The target was the chromosomal replication initiator protein DnaA from Gammaproteobacteria, possibly a single domain of it: MSLSLWQQCLARLQDELPATEFSMWIRPLQAELSDNTLALYAPNRFVLDWVRDKYLNNINGLLNDFCGADARSCVLRWVLSQPARCRKER

The starting binder was a nanobody: QVQLVESGGGLVQAGGSLRLSCAASGYTFSSLSFGWYRQAPGKERELVAGISSSAGDIYYADSVKGRFTISRDNAKNTVYLQMNSLKPEDTAVYYCAALPASHSRKLYWGQGTQVTVSS

Predicted starting complex, target first:
């Protein structure tokens, strides 16, 4: 089995982005691929918002390159982080 | 533990300006990335501006682009949001958020500062 879509995107983004940006915004993302839908999970809202607004177009472009003809099926989704003992409002 | 204190909110007429400040402590300031969020009554909290720890990577929401400017002053451990050409739609509680660079796991929030723009 070849490397997952997300692992291929990670390798490209790591090569193209400054190391600080990659480690801050991209490396913390986790991914789940089901059918042709890629769900990306961010550890918190700021990472989600930043990635959505700064990198999602780039990520979609890479996924299109790797998915082939059916590239329109990849979708970003946010997964709720669990509040631990911090004073999180939402 | 990062501690964030916002200031500079208030009442201003439409077309006016305000400068918000966010003083940060409890972590190496230059290793923090910051965001300004706002929450209007009945709406979800939204990211309006962000600045990474590298300072050259900045984000603005389309609704504020050209009117708001985020900046940081490492000597004063403070992040600013300069808000110009204010509109009644900008009325909200504004929150500073901070994210440590080494591990993007925990998001820190300030208490918020109220901005009210009257027509």
């Amino acid at each position: 089995m070849s490397l997952s879509l997300w692992q291929q995107c990670l390798a490209r983004l790591q090569d193209e982005l400054p190391a600080t940006e990659f480690s801050m915004w991209i490396r913390p993302l986790q991914a789940e691929l089901s059918d042709n839908t890629l769900a990306l999970y961010a550890p918190n809202r700021f990472v989600l918002d930043w990635v959505r607004d700064k990198y999602l177009n780039n990520i979609n472009g890479l996924l299109n390159d790797f998915c082939g003809a059916d590239a329109r099926s990849c979708v970003l989704r946010w997964v709720l982080s669990q509040p631990a003992r911090c004073r999180k409002e939402r | 533990q990062v501690q964030l204190v916002e200031s500079g909110g208030g009442l201003v007429q439409a077309g006016g300006s305000l400068r918000l400040s966010c003083a940060a402590s409890g972590y190496t300031f230059s290793s923090l990335s910051f965001g300004w969020y706002r929450q209007a009554p009945g709406k979800e909290r939204e990211l309006v501006a962000g600045i990474s720890s590298s300072a050259g990577d900045i984000y603005y929401a389309d609704s504020v682009k050209g009117r708001f400017t985020i900046s940081r002053d490492n000597a004063k451990n403070t992040v600013y949001l300069q808000m110009n050409s204010l509109k009644p739609e900008d009325t909200a509680v504004y929150y500073c958020a901070a994210l440590p660079a080494s591990h993007s796991r925990k998001l820190y929030w300030g208490q918020g500062t109220q901005v009210t723009v009257s027509s």

The site combined a hydrophobic patch on the target (M24, W25, F46, W50) with polar neighbours (E21, N44, R45, D49, D53, K54). Numbering is sequential along each chain, not an antibody scheme. Edited residues are the nanobody's, and the residues they contact are the target's. Nothing here was made or assayed; all structures and binding effects were computed. Each variant was compared with the baseline, the best design up to that point.

The first variant was D57S/P100I. In CDR2, D57 packed on W50 and formed a salt bridge with K54, but lay near the like-charged E21; P100 in CDR3 grazed M24. Predicted binding was stronger, and this became the baseline. S57 still packed on W50, while I100 made no steady contact. Relieving repulsion from E21 may have outweighed the lost salt bridge, though the edits were not separated.

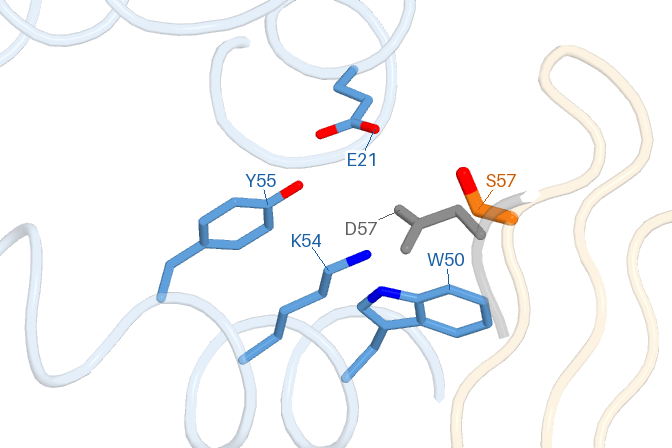
D57S beside target E21, W50 and K54, with the old side chain gray, the new one orange and target residues blue. In every panel, a dashed line is a polar contact in that particular model; the text follows the consensus of the predictions, so the two can differ.

G35V/L99F/S102M changed a CDR1 glycine that brushed F46 and two CDR3 residues. L99 packed on N44 and F46, while S102 packed on M24 and hydrogen-bonded to its backbone and to N44. Predicted binding was far weaker. No reliable pose emerged, leaving crowding and the lost serine hydroxyl as possible causes.

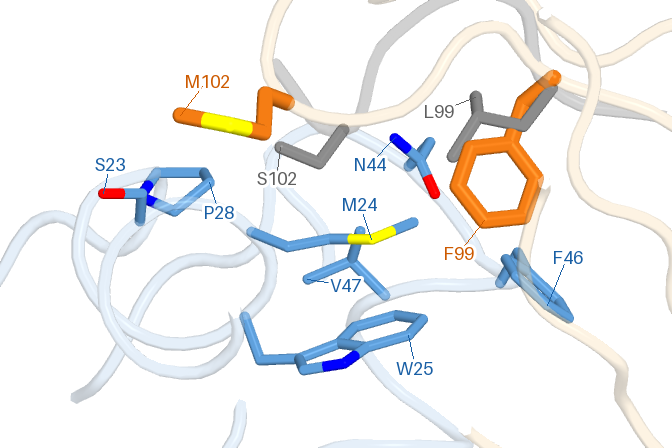
S102M and L99F laid onto the baseline pose, near target M24, N44 and F46.

In I58V/S104Q, the CDR2 isoleucine had skimmed W50, and the CDR3 serine's backbone had bonded to N44. Predicted binding was essentially unchanged, so the baseline stayed. Q104 kept that bond, packed on P28 and bonded to the M24 backbone, while the nanobody's S102 lost its own bond there. One contact seemingly substituted for another.

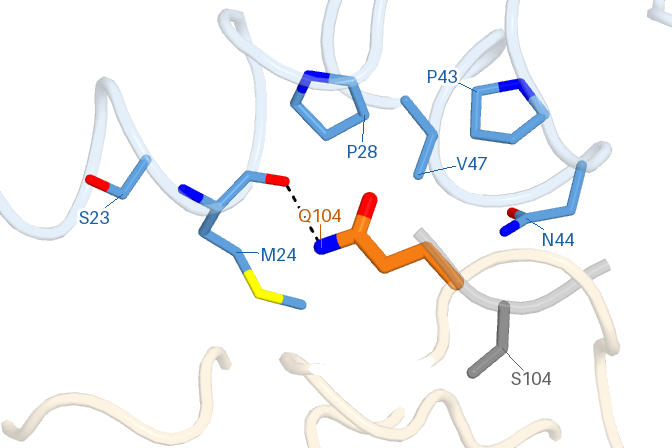
S104Q with target M24, P28 and N44.

G35S/G50S/A101G altered lightly contacting residues: both glycines lay by F46, G50 also by W50, and A101 by N44. The result was much weaker predicted binding, without a dependable pose. The glycines may have been leaving room for the target's aromatic rings.

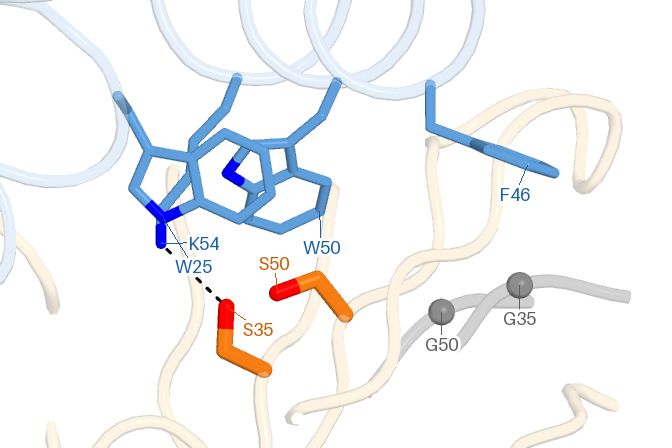
G50S and G35S near target F46 and W50.

Next came A55T/I58L/L107I. A55 in CDR2 had no steady partner, I58 grazed W50, and L107 in CDR3 packed on F46. Despite the modest changes, predicted binding weakened sharply. No confident placement was found, and the old contacts did not explain why.

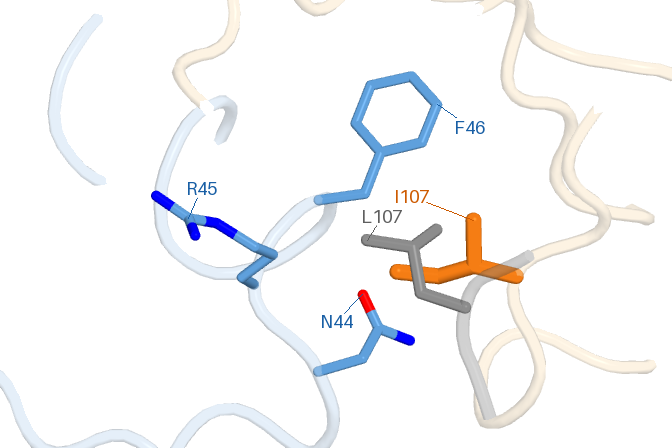
L107I beside target N44, R45 and F46.

F34Y/S102Y put tyrosines in place of a CDR1 residue that brushed F46 and the serine bonded to M24 and N44. Predicted binding came out far weaker. Y34 still brushed F46, but Y102 lost both bonds and only grazed M24, suggesting that the ring fitted poorly where serine had sat.

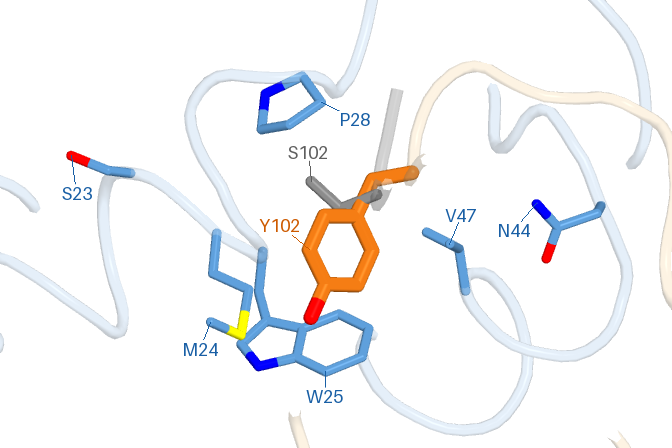
S102Y with target M24 and N44.

L99I/S104Y/L107A replaced both leucines packing on F46 and the serine whose backbone bonded to N44. Predicted binding was weaker. The pose shifted: I99 packed on W25 and F46, Y104 reached P28, and A107 packed on N44 instead of F46. The nanobody's S102 also let go of M24. The new packing apparently did not repay these losses.

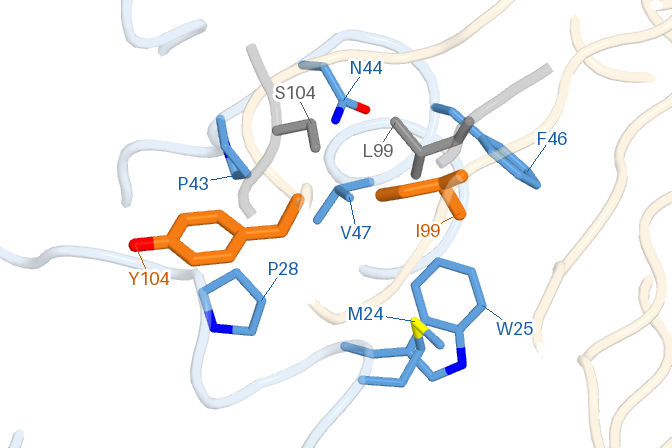
S104Y and L99I near target W25, P28 and F46.

G50W/A55D/S102V edited the glycine beside F46 and W50, the alanine with no steady partner, and the serine against M24. This gave far weaker predicted binding and no trustworthy pose. Tryptophan may have overfilled the glycine's space, and valine offered no hydroxyl for M24.

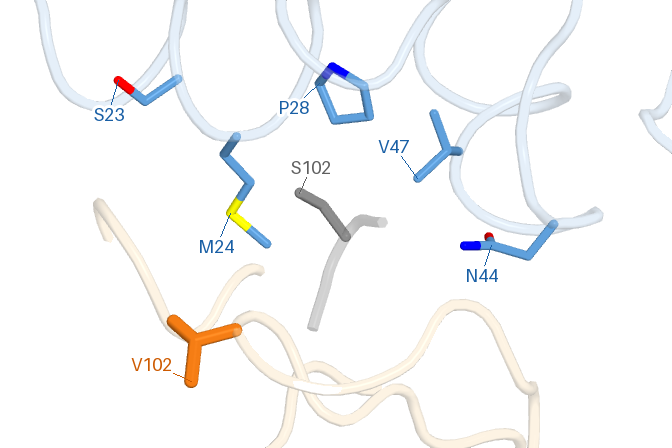
S102V laid onto the baseline pose, near target M24 and N44.

In F34L/G35A/S102P, the first two residues had lightly touched F46, and S102 had bonded to M24 and N44. Predicted binding was again much weaker, with no settled pose. Proline lacks both a hydroxyl and a backbone NH, though the CDR1 edits could equally have been responsible.

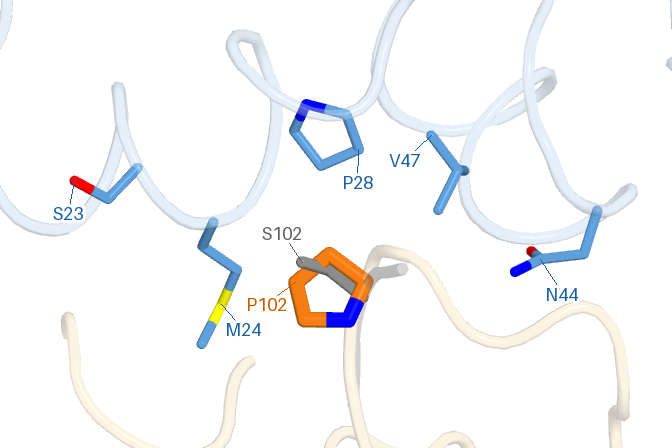
S102P with target M24 and N44.

S52N/S102R changed two serines that packed on M24, one from CDR2 and one from CDR3. The variant was predicted to bind far more weakly. N52 only skimmed M24 and W25, and R102 found no steady partner. Larger polar side chains seemed to sit less snugly against the methionine.

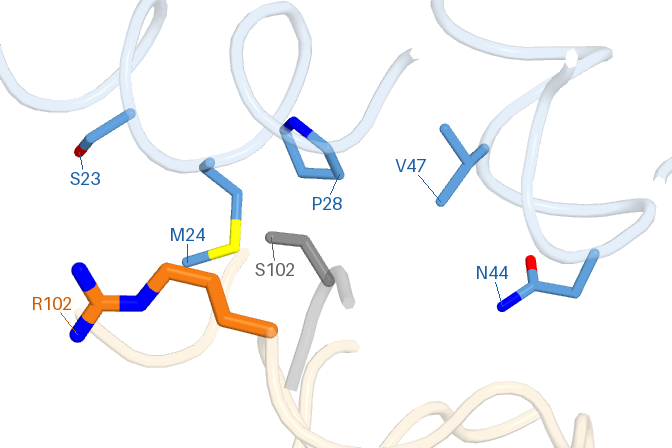
S102R beside target M24 and N44.

G50N/L99P/L107W involved the glycine near F46 and W50 and the two leucines packed on F46. Predicted binding became far weaker. No reliable complex emerged, plausibly because all three edits reshaped the surface receiving F46.

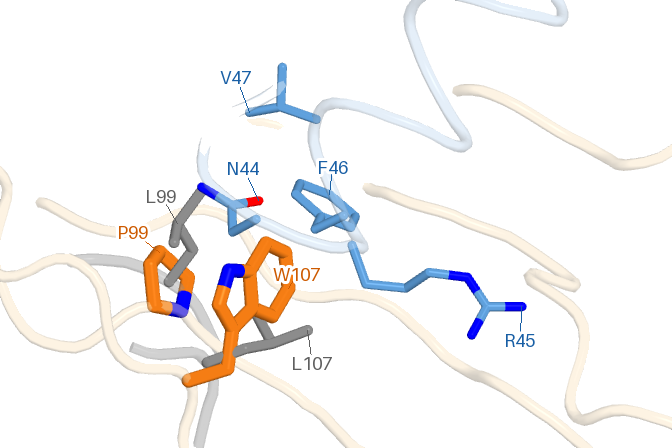
L107W and L99P laid onto the baseline pose, near target N44, R45 and F46.

S52R/I58F/S102G replaced the two serines on M24 and the isoleucine grazing W50. Much weaker predicted binding followed, without a confident pose. Added bulk in CDR2 or a looser CDR3 might have been the cause.

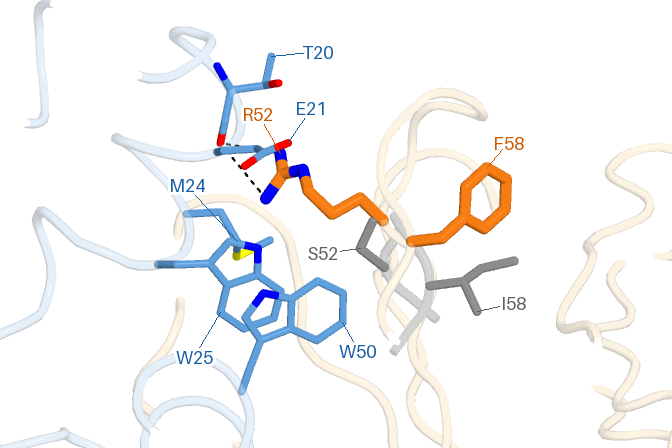
S52R and I58F near target E21, M24 and W50.

In I51S/L99Y/R105G, I51 of CDR2 had brushed W50, L99 had packed on N44 and F46, and R105 of CDR3 had grazed P43, N44 and S81. Predicted binding was stronger, making this the new baseline. Y99 packed across M24, W25, F46 and V47 and hydrogen-bonded to the M24 backbone, which the nanobody's S102 released. S51 and G105 touched only lightly, while the nanobody's S52 gained a bond to E21. Tyrosine plausibly suited a hydrophobic patch with an exposed backbone group, though its contribution was not isolated.

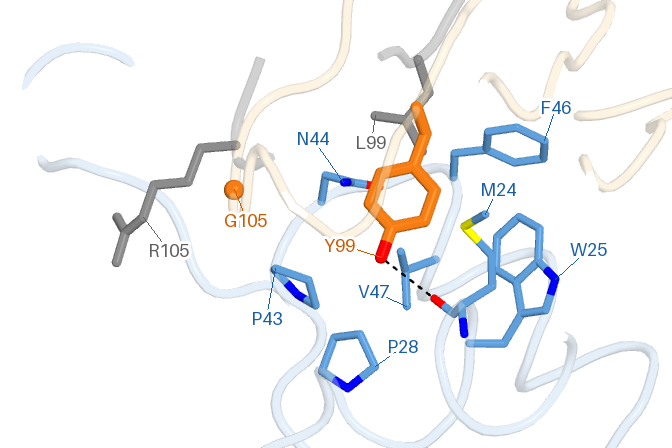
L99Y and R105G with target M24, W25, N44, F46 and V47.

S33A/S54I/L107I followed. S33 in CDR1 packed on W25, S54 in CDR2 bonded to E21, and L107 packed on N44, R45 and F46. Predicted binding held about level, and the edits were not kept. A33 added packing on M24, perhaps offsetting the loss of E21 contact by I54. I107 retained the leucine's partners, so it was tolerable in this setting.

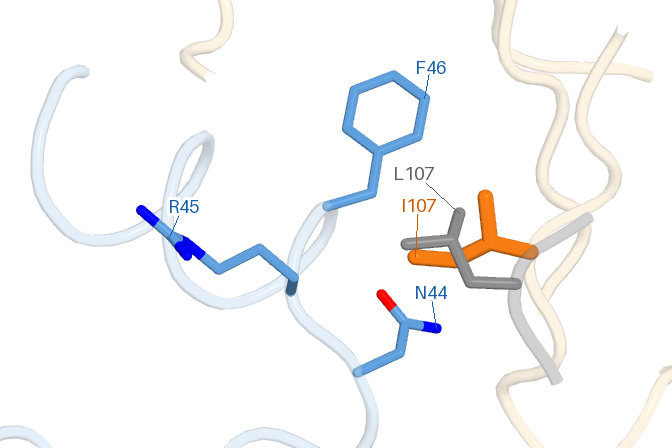
L107I against target N44, R45 and F46.

Y59G/G105A changed a CDR2 tyrosine that packed on W50, D53 and K54 and bonded to D53, plus the glycine skimming P43 and N44. Predicted binding was far weaker. Although A105 packed on P43 and made a backbone bond to N44, G59 only grazed W50 and K54. Losing the ring and its hydroxyl was the likelier cause.

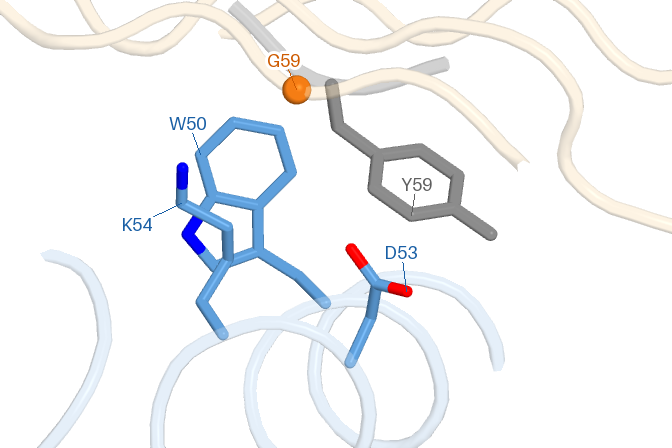
Y59G beside target W50, D53 and K54.

F34S/S51F/S54R replaced residues that brushed F46, brushed W50 and bonded to E21, respectively. Predicted binding turned much weaker, and no dependable pose was found. Positions 34 and 51 usually face a nanobody's core, so disturbed folding was one possibility.

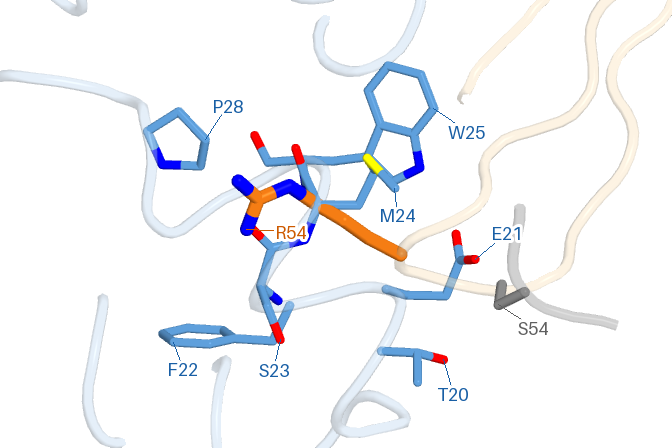
S54R laid onto the baseline pose, near target E21 and M24.

In S52M/S53A/I100P, S52 had bonded to E21 and W25 and packed on W25 and W50, while S53 and I100 had grazed M24. Predicted binding was weaker. M52 packed on T20, E21, W25 and W50 without those bonds, and the nanobody's S54 also lost its bond to E21. A53 and P100 still only grazed M24. Extra packing apparently did not replace the polar contacts.

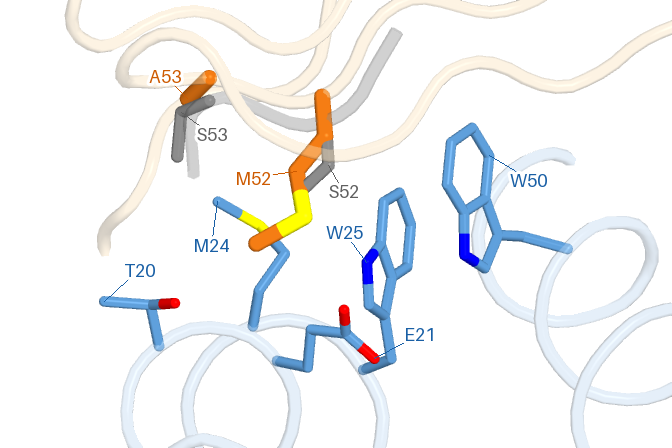
S52M and S53A near target T20, E21, W25 and W50.

The best design carried D57S/P100I and I51S/L99Y/R105G. Its predicted binding was far stronger than the start's, with a moderately confident interface: QVQLVESGGGLVQAGGSLRLSCAASGYTFSSLSFGWYRQAPGKERELVAGSSSSAGSIYYADSVKGRFTISRDNAKNTVYLQMNSLKPEDTAVYYCAAYIASHSGKLYWGQGTQVTVSS

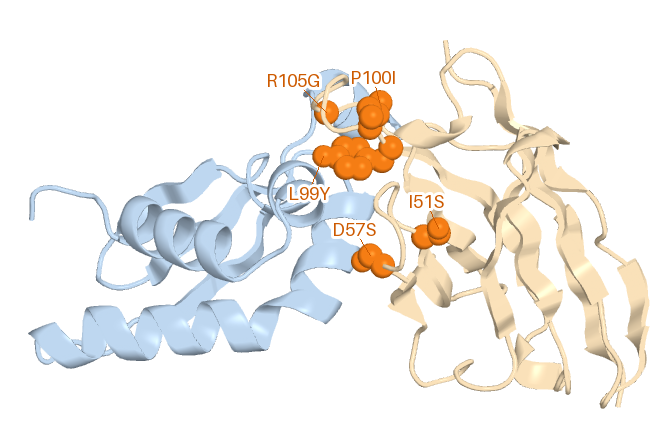
The final complex, with the target pale blue, the nanobody pale orange and side chains differing from the start as orange spheres.

The predictions favored nanobody tyrosines that both packed and hydrogen-bonded: Y99 across target M24, W25, F46 and V47, and Y59 against target W50, D53 and K54. Framework Y37 did likewise at target R45, F46 and D49, supported by the nanobody's L47, though neither was varied. Aliphatic side chains suited nanobody position 107, beside target F46. Small, neutral hydroxyls at nanobody positions 52, 54 and 57 suited target E21, although the bond from 54 seemed dispensable.

Because edits always came in groups, the cautions are inferences. The predictions argued against an acidic residue near target E21, bulk at nanobody position 52, and stripping the ring from Y59. Every variant replacing the nanobody's F34, G35, G50 or S102 had far weaker predicted binding, so these are best kept, even though S102 no longer held target M24 in the final model.